Designing a minibinder for a basic, partly greasy surface of a recombinase

The target was a recombinase, shown here as a sequence that may be only one domain of it. The site addressed on it posed a mixed chemical problem. Much of it was positively charged, with K21, K25, K27, K28, K29, R77, R78, K94 and R98 close together. Between these charges lay nonpolar and aromatic surface: L18, F19, A22, V24, F99 and L104. A binder therefore had to answer charge and cover greasy patches at once, using a small helical scaffold of 78 residues. Every structure and outcome described below was computed by a predictive model; none has been tested at the bench.

Target sequence: MPYYIKRKPKKKEKPFPLFDKAGVKIKKKPDLVAKLDKVFSRYIRLRDCMPNGYFRCISCGKIKPYEQADCGHFHSRRHMATRFDEDNAHAECKSCNRFSADHLIHYEKNLKSKIGQQRFDKLAWKAGQTKKWADFELIELTKYYKALGDKLSKEKGL

Starting binder sequence: QTVFDKMSPRNQELLLRAVRFYQKNGFSSSGSSPEEDSAYDKIEDFIEEADSSDSSSLISDEDLDKLEEMLDFLEAKQ

The predicted pose of the binder on its target:
């Protein structure tokens, strides 16, 4: 009677393969934040992508292919209260997000135009608040944004 | 399979240096300046991109030179 391997043991999907290669261990809370970051970023990039597979950069206003989109944050991700706020995150081209020293000046102007002054001011107030995310909140938001991203990915063919 | 896997050994070592620094320092939000916050955000973007299996994503040598500058800046603040 021949033997065969029925299936590999399930492997845990590593949230940061590079952290493993770098020889560092991520504690539970940072791991949950990073998992949410990934699905939230994908959702924002898909949300802001036009049906033709291009997006308009929130900072420079140029039309670029979806593949050049970052999830750009107006208030730094280090402000945890606004890290997962959809008004604080918009598609931004890699050139602006990563390499432009003054991209936030243009971002601010266009953000006010996009969400309006009232939501802009509320966002600024919110960014100054302390938020301690419970594990269950991060887990539930991860499920939520993964599902939204999967839906948009299918709809837009991306 | 990842963007990291396609990098030269020199650039891979720079990325691992960034990962080690970020794990030690990047998950604390207290006491940083706006310039430090910006550098941490950009380093995190590089790490996320390098972890990507998206074959259309590339990180250029120029991008990695800027990453090195940001790491040098943040390390000087330690």
């Amino acid at each position: 009677m021949p033997y065969y391997i029925k299936r590999k043991p399930k492997k845990k999907e590593k949230p940061f393969p590079l952290f493993d290669k770098a020889g560092v261990k991520i504690k539970k809370k940072p791991d949950l934040v990073a998992k949410l970051d990934k699905v939230f970023s994908r959702y924002i990039r898909l949300r802001d992508c036009m049906p033709n597979g291009y997006f308009r950069c929130i900072s420079c206003g140029k039309i670029k292919p979806y593949e050049q989109a970052d999830c750009g944050h107006f208030h730094s991700r280090r402000h945890m209260a606004t890290r997962f706020d959809e008004d604080n995150a918009h598609a931004e081209c890699k050139s602006c997000n990563r390499f432009s020293a003054d991209h936030l000046i243009h971002y601010e102007k266009n953000l006010k135009s996009k969400i309006g002054q009232q939501r802009f001011d509320k966002l600024a107030w919110k960014a100054g608040q302390t938020k301690k995310w419970a594990d269950f909140e991060l887990i539930e938001l991860t499920k939520y944004y993964k599902a939204l991203g999967d839906k948009l990915s299918k709809e837009k063919g991306l | 399979q990842t963007v990291f896997d396609k990098m030269s050994p020199r650039n891979q070592e720079l990325l691992l240096r960034a990962v080690r620094f970020y794990q030690k320092n990047g998950f604390s939000s207290s006491g940083s300046s706006p310039e430090e916050d910006s550098a941490y955000d950009k380093i995190e973007d590089f790490i996320e991109e390098a972890d990507s299996s998206d074959s259309s994503s590339l990180i250029s040598d120029e991008d990695l030179d800027k990453l090195e500058e940001m790491l040098d800046f943040l390390e000087a603040k330690q």

Mutations were introduced in steps, each made on the working design, meaning the best binder so far.

1. Computed scoring of F to L at position 4 with D to L at position 41 placed the variant far below the working design, which was left unchanged. F4, in a loop, had rested against the target's L18 and K21. D41, on helix 2, had hydrogen-bonded to S76 and paired its charge with R77. The variant's pose was too uncertain for its new contacts to be read. Leucine can neither hydrogen-bond through its side chain nor answer a positive charge, which may explain part of the loss.

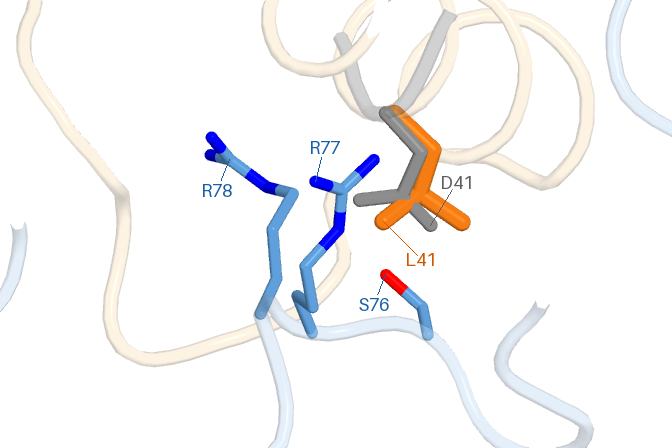
D to L at position 41, laid onto the earlier design's pose, with the old side chain in gray, the new one in orange and the target's S76, R77 and R78 in blue. Here and below, any dashes link polar atoms that lie close in one sampled model; the text follows the consensus of the predictions, so the two can differ.

2. Carrying R to N at position 20 and D to R at position 63, the binder was probably weaker than the working design, and neither mutation was kept. R20, on helix 1, had hydrogen-bonded through its side chain to the backbone of the target's A22, while D63, on helix 3, had lain against F99. No reliable pose emerged for the variant. One likely contributor was the arginine at 63, which brought more positive charge to an already basic surface.

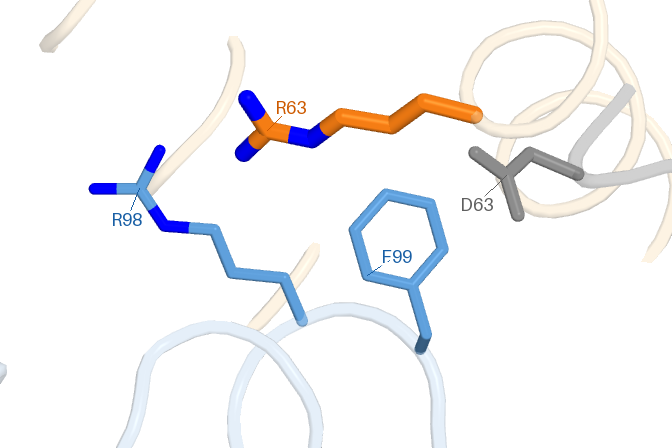
D to R at position 63, with the target's R98 and F99.

3. Introducing F to V at position 27 and Y to Q at position 40 gave a large predicted decline in binding, so the working design stood. F27, in a loop, had sat against the target's P30, and Y40, on helix 2, against R78. The new arrangement could not be modelled with confidence. Glutamine lacks the aromatic ring that Y40 had offered to R78, and that may have mattered.

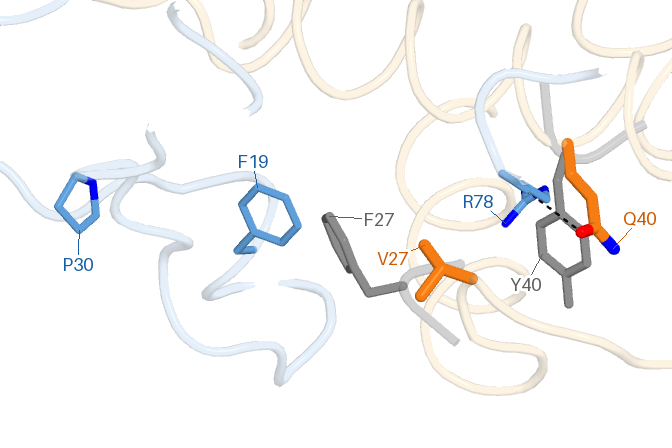
F to V at position 27 and Y to Q at position 40, with the target's F19, P30 and R78.

4. Predicted binding was examined for Q to W at position 23 with N to E at position 25, and the result was a loss relative to the working design, which was retained. Q23, near the end of helix 1, had covered F19, V24 and I26 and hydrogen-bonded to the backbone of K25. N25 had only grazed R78. The variant's contacts were not resolved. Tryptophan is much bulkier than glutamine and has no amide group, so it was probably a poor replacement there.

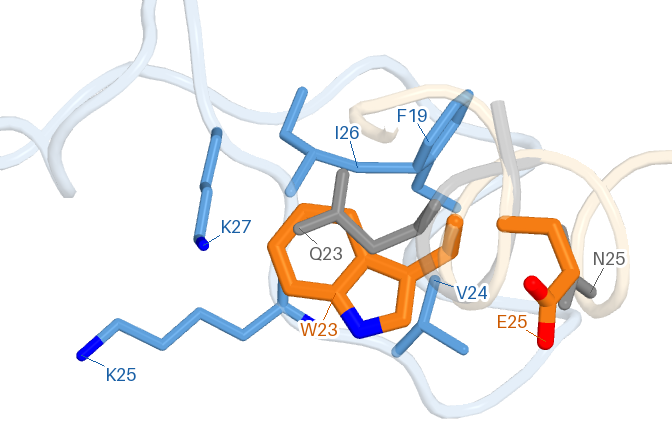
Q to W at position 23 and N to E at position 25, with the target's F19, V24, K25, I26 and K27.

5. The outcome logged for V to W at position 19 with N to E at position 25 was a binder likely looser than the working design, and both mutations were dropped. V19, on helix 1, had nestled against the target's L18, F19 and A22, whereas N25 had made only slight contact with R78. Again the pose was uncertain. Tryptophan suits greasy surroundings, but its size may have been too great for a place that valine had filled.

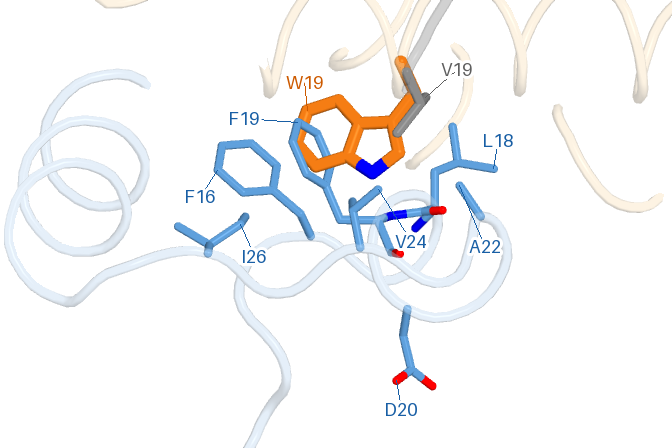
V to W at position 19, laid onto the earlier design's pose, with the target's F16, L18, F19, D20, A22, V24 and I26.

6. Computed scoring of R to I at position 20 with P to R at position 34 placed the variant above the working design, and both mutations were carried forward. On helix 1, I20 gave up the arginine's hydrogen bond to the backbone of A22 and lay against V24 instead. On helix 2, P34 had made no steady contact; R34 reached L104 and paired with the acidic E108. The pose shifted too, bringing E44 into a salt bridge with K29 but costing F4 and D5 their contacts with the target. Nonpolar isoleucine beside nonpolar V24 may have helped, though the pair was not separated.

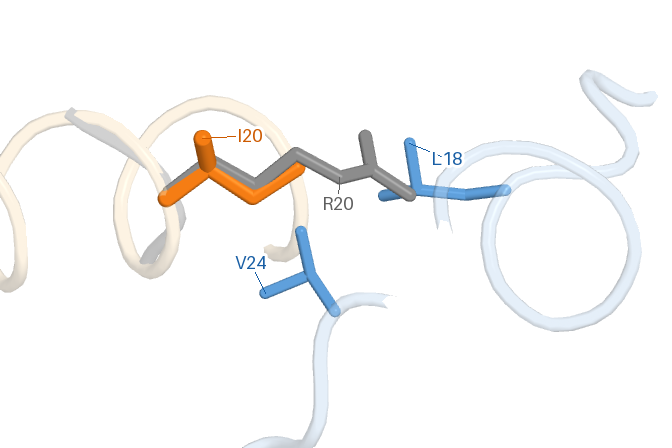
R to I at position 20, with the old binder laid onto the new pose and the target's L18 and V24 drawn.

7. Carrying R to S at position 17 and S to M at position 32, the binder was probably much weaker than the working design, which remained as it was. R17, on helix 1, had made no steady contact with the target, so its contacts offer no explanation. S32, in a loop, had hydrogen-bonded to R78. The variant's pose was not dependable, but methionine's side chain cannot replace that hydrogen bond, a plausible source of some of the loss.

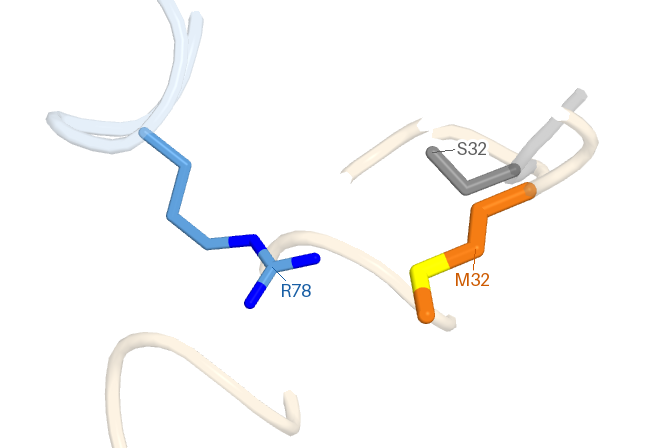
S to M at position 32, with the target's R78.

8. Introducing S to D at position 38 and F to V at position 46 gave a large predicted improvement in binding, and both mutations entered the working design. Both lie on helix 2. S38 had scarcely met the target, whereas D38 hydrogen-bonded to H103 and lay against H103 and L104. F46 had only brushed F99; V46 settled against it, as did K42 after a shift in pose. Aspartate's polar, charged group may have suited H103 better than serine's small hydroxyl, although the share owed to V46 is unknown.

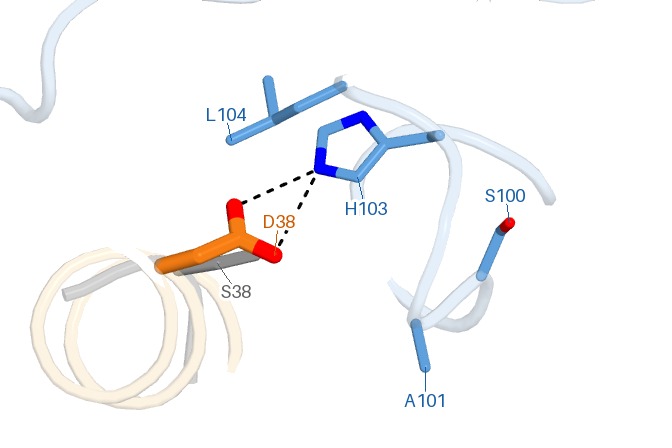
S to D at position 38, with the target's S100, A101, H103 and L104.

9. Predicted binding was examined for R to I at position 34 with D to K at position 37, and the result was a loss relative to the working design, which kept R34 and D37. R34 had touched F74 and L104, hydrogen-bonded to the backbone of L104 and paired with E108; I34 retained only a faint contact with L104. D37 had formed a salt bridge with R78. K37 still lay against S76, R78 and H79 and kept a hydrogen bond to H79, but its positive charge now faced that of R78, probably an unfavorable exchange.

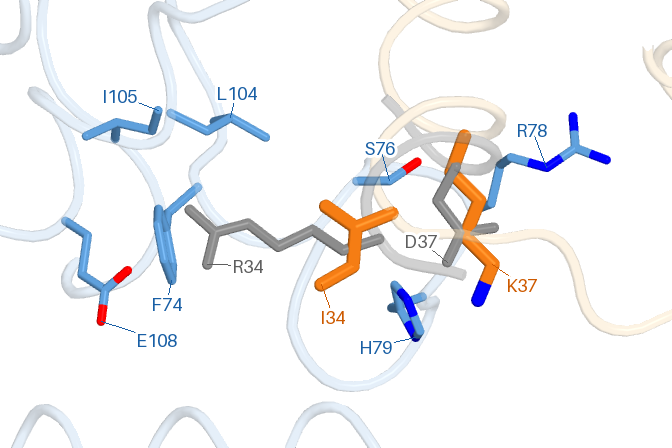
D to K at position 37 and R to I at position 34, with the target's F74, S76, R78, H79, L104, I105 and E108.

10. The outcome logged for Q to D at position 23 with K to T at position 42 was a binder likely much looser than the working design, so neither was adopted. D23 stayed near K27 but lost I26. K42, on helix 2, had hydrogen-bonded to H103 and to the backbones of N97 and S100 while lying against N97, R98 and F99. T42 kept only marginal contact with N97 and R98. Threonine is shorter and lacks lysine's amino group, which could account for much of the lost contact.

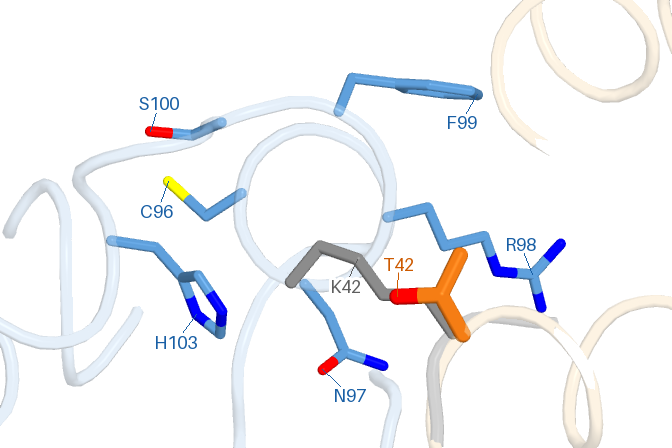
K to T at position 42, with the target's C96, N97, R98, F99, S100 and H103.

11. Computed scoring of L to W at position 16 with E to N at position 44 placed the variant below the working design, which was not altered. W16, on helix 1, gained ground, touching P15 and K21 as well as the L18 that leucine had met. On helix 2, E44 had bridged K29 and R77, while N44 merely lay against R77. K42 also lost its packing with N97 and F99 as the pose moved. Neutral asparagine cannot form salt bridges, so the wider reach of tryptophan may not have compensated.

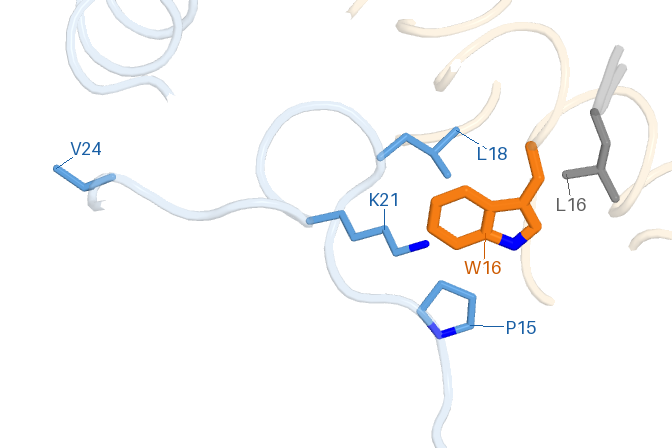
L to W at position 16, with the target's P15, L18, K21 and V24.

12. Carrying K to Y at position 24 and D to F at position 45, the binder was probably weaker than the working design, and both were discarded. Position 24, on helix 1, made no steady contact before or after. On helix 2, D45 had paired with R77 and hydrogen-bonded to N97, despite sitting near the like-charged D70. F45 lay against R77, N97 and R98 instead. Phenylalanine brought more surface but no charge, which may be why the added contact did not pay.

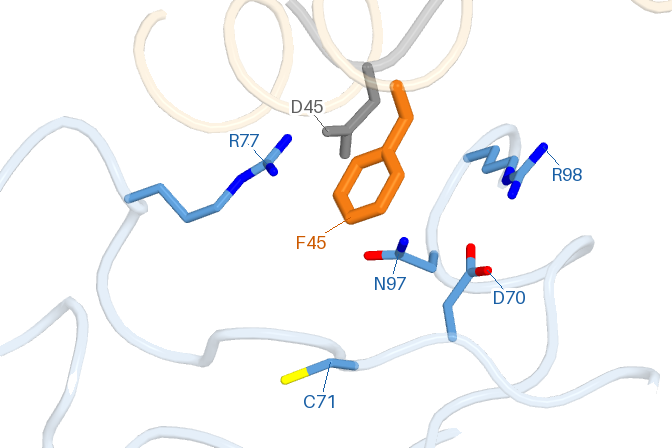
D to F at position 45, with the target's D70, C71, R77, N97 and R98.

13. Introducing Q to E at position 23 and D to S at position 38 gave a large predicted decline in binding, and the working design was preserved. Q23 had covered I26 and K27; E23 held no steady contact. S38 lost the hydrogen bond to H103 and the packing against L104, retaining just a light touch on H103. K42 also came away from N97 and F99. Serine's smaller, uncharged side chain was probably a poorer partner for H103.

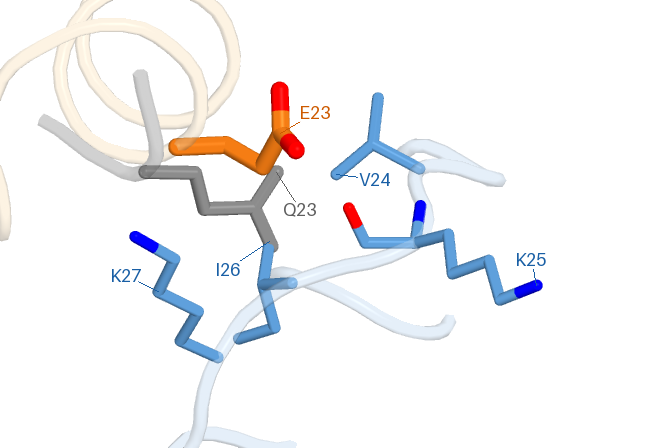
Q to E at position 23, with the target's V24, K25, I26 and K27.

14. Predicted binding was examined for D to Q at position 41 with D to E at position 45, and the result was a large loss relative to the working design, which held. D41 had hydrogen-bonded to S76 and to the backbone of R77, while D45 had paired with R77 and hydrogen-bonded to N97. The variant yielded no trustworthy pose. Both replacements are longer than aspartate, and the added length may have upset a closely fitted stretch of helix 2.

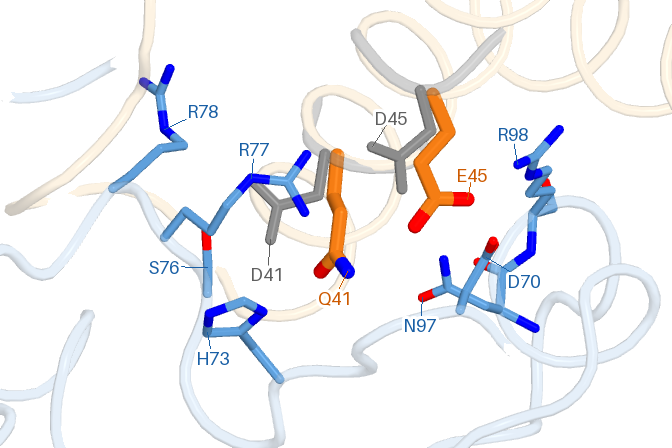
D to Q at position 41 and D to E at position 45, laid onto the earlier design's pose, with the target's D70, H73, S76, R77, R78, N97 and R98.

15. The outcome logged for F to Y at position 4 with M to I at position 70 was a binder likely tighter than the working design, and both mutations were carried forward. F4 had lacked steady contact since the earlier shift in pose; Y4 rested against L18 and K21. Position 70, on helix 3, only skimmed R98 before and after. R34 lost its salt bridge with E108. Tyrosine combines an aromatic ring with a polar hydroxyl, which may suit a spot between leucine and lysine, but the gain cannot be assigned to it alone.

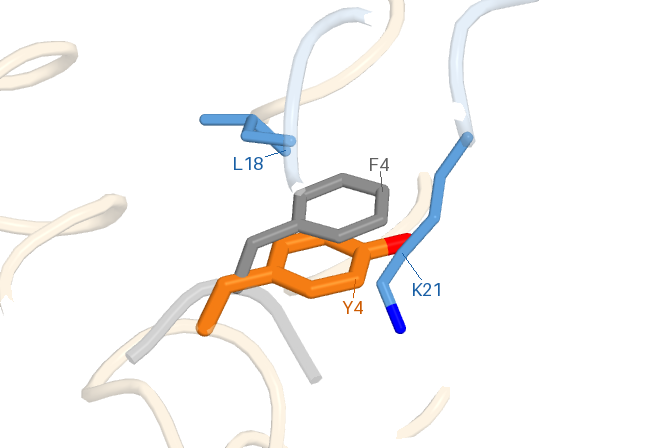
F to Y at position 4, with the target's L18 and K21.

16. Computed scoring of F to Y at position 27 with D to E at position 51 placed the variant far below the working design, which therefore stayed the same. F27 had lain along K27, K28 and K29, and D51, on helix 2, against F16 and L18. The new pose was unclear. Both changes were modest, one adding a hydroxyl and the other lengthening an acid, so the old contacts alone do not explain so large a loss. Limited room for the extra atoms is one possibility.

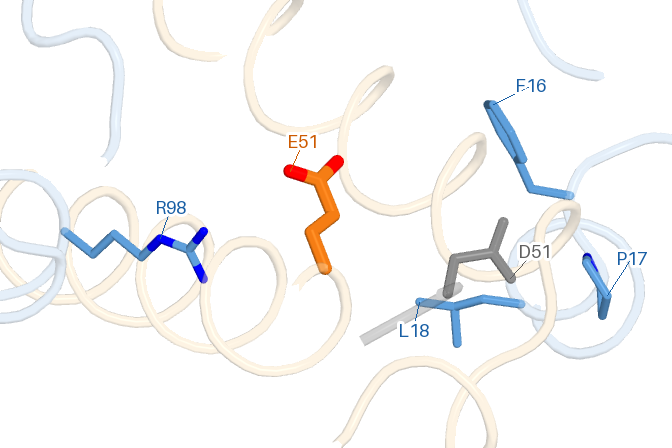
D to E at position 51, laid onto the earlier design's pose, with the target's F16, P17, L18 and R98.

The best design overall was the one that emerged from step 15, carrying R20I, P34R, S38D, F46V, F4Y and M70I. It was predicted to bind far better than the starting binder, with a confidently modelled interface.

Final binder sequence: QTVYDKMSPRNQELLLRAVIFYQKNGFSSSGSSREEDDAYDKIEDVIEEADSSDSSSLISDEDLDKLEEILDFLEAKQ

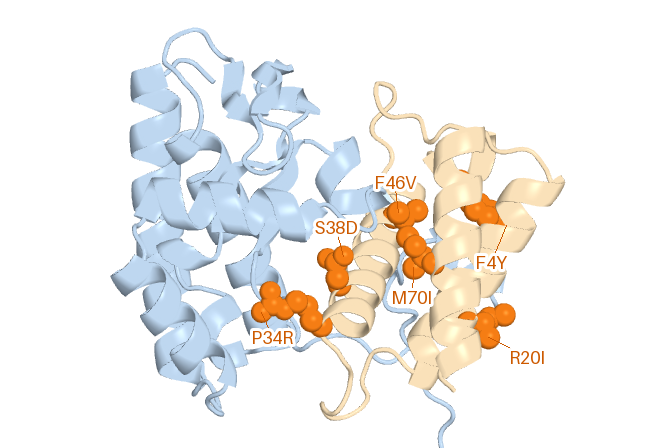
The whole final complex, with the target in pale blue, the binder in pale orange and the side chains that differ from the start shown as orange spheres.

What this target appeared to want was acid on helix 2. The predictions favor keeping aspartate at 37, 41 and 45 and glutamate at 44, where they meet S76, R77, R78, N97 and K29. Every replacement tried at these positions accompanied a loss, including glutamate at 45, so length may matter as well as charge. Aspartate at 38 is favored for H103: it arrived with a large gain, and its return to serine came with a large loss. K42 is the useful exception to the acidic pattern, reaching H103, F99 and nearby backbone.

Helix 1 needs modest side chains against the greasy patch: leucine at 16, valine at 19 and probably isoleucine at 20. Glutamine at 23 is worth keeping, since tryptophan, aspartate and glutamate all accompanied losses. In the loops, the predictions favor phenylalanine at 27 and tyrosine at 4, and on helix 2 aspartate at 51 and, more tentatively, arginine at 34 and valine at 46. The main things to avoid are added positive charge facing the target's arginines, neutral residues in place of paired acids, and bulk where a small side chain already fits. Because every step changed two positions together, each of these lessons remains an inference about a position rather than a proven effect.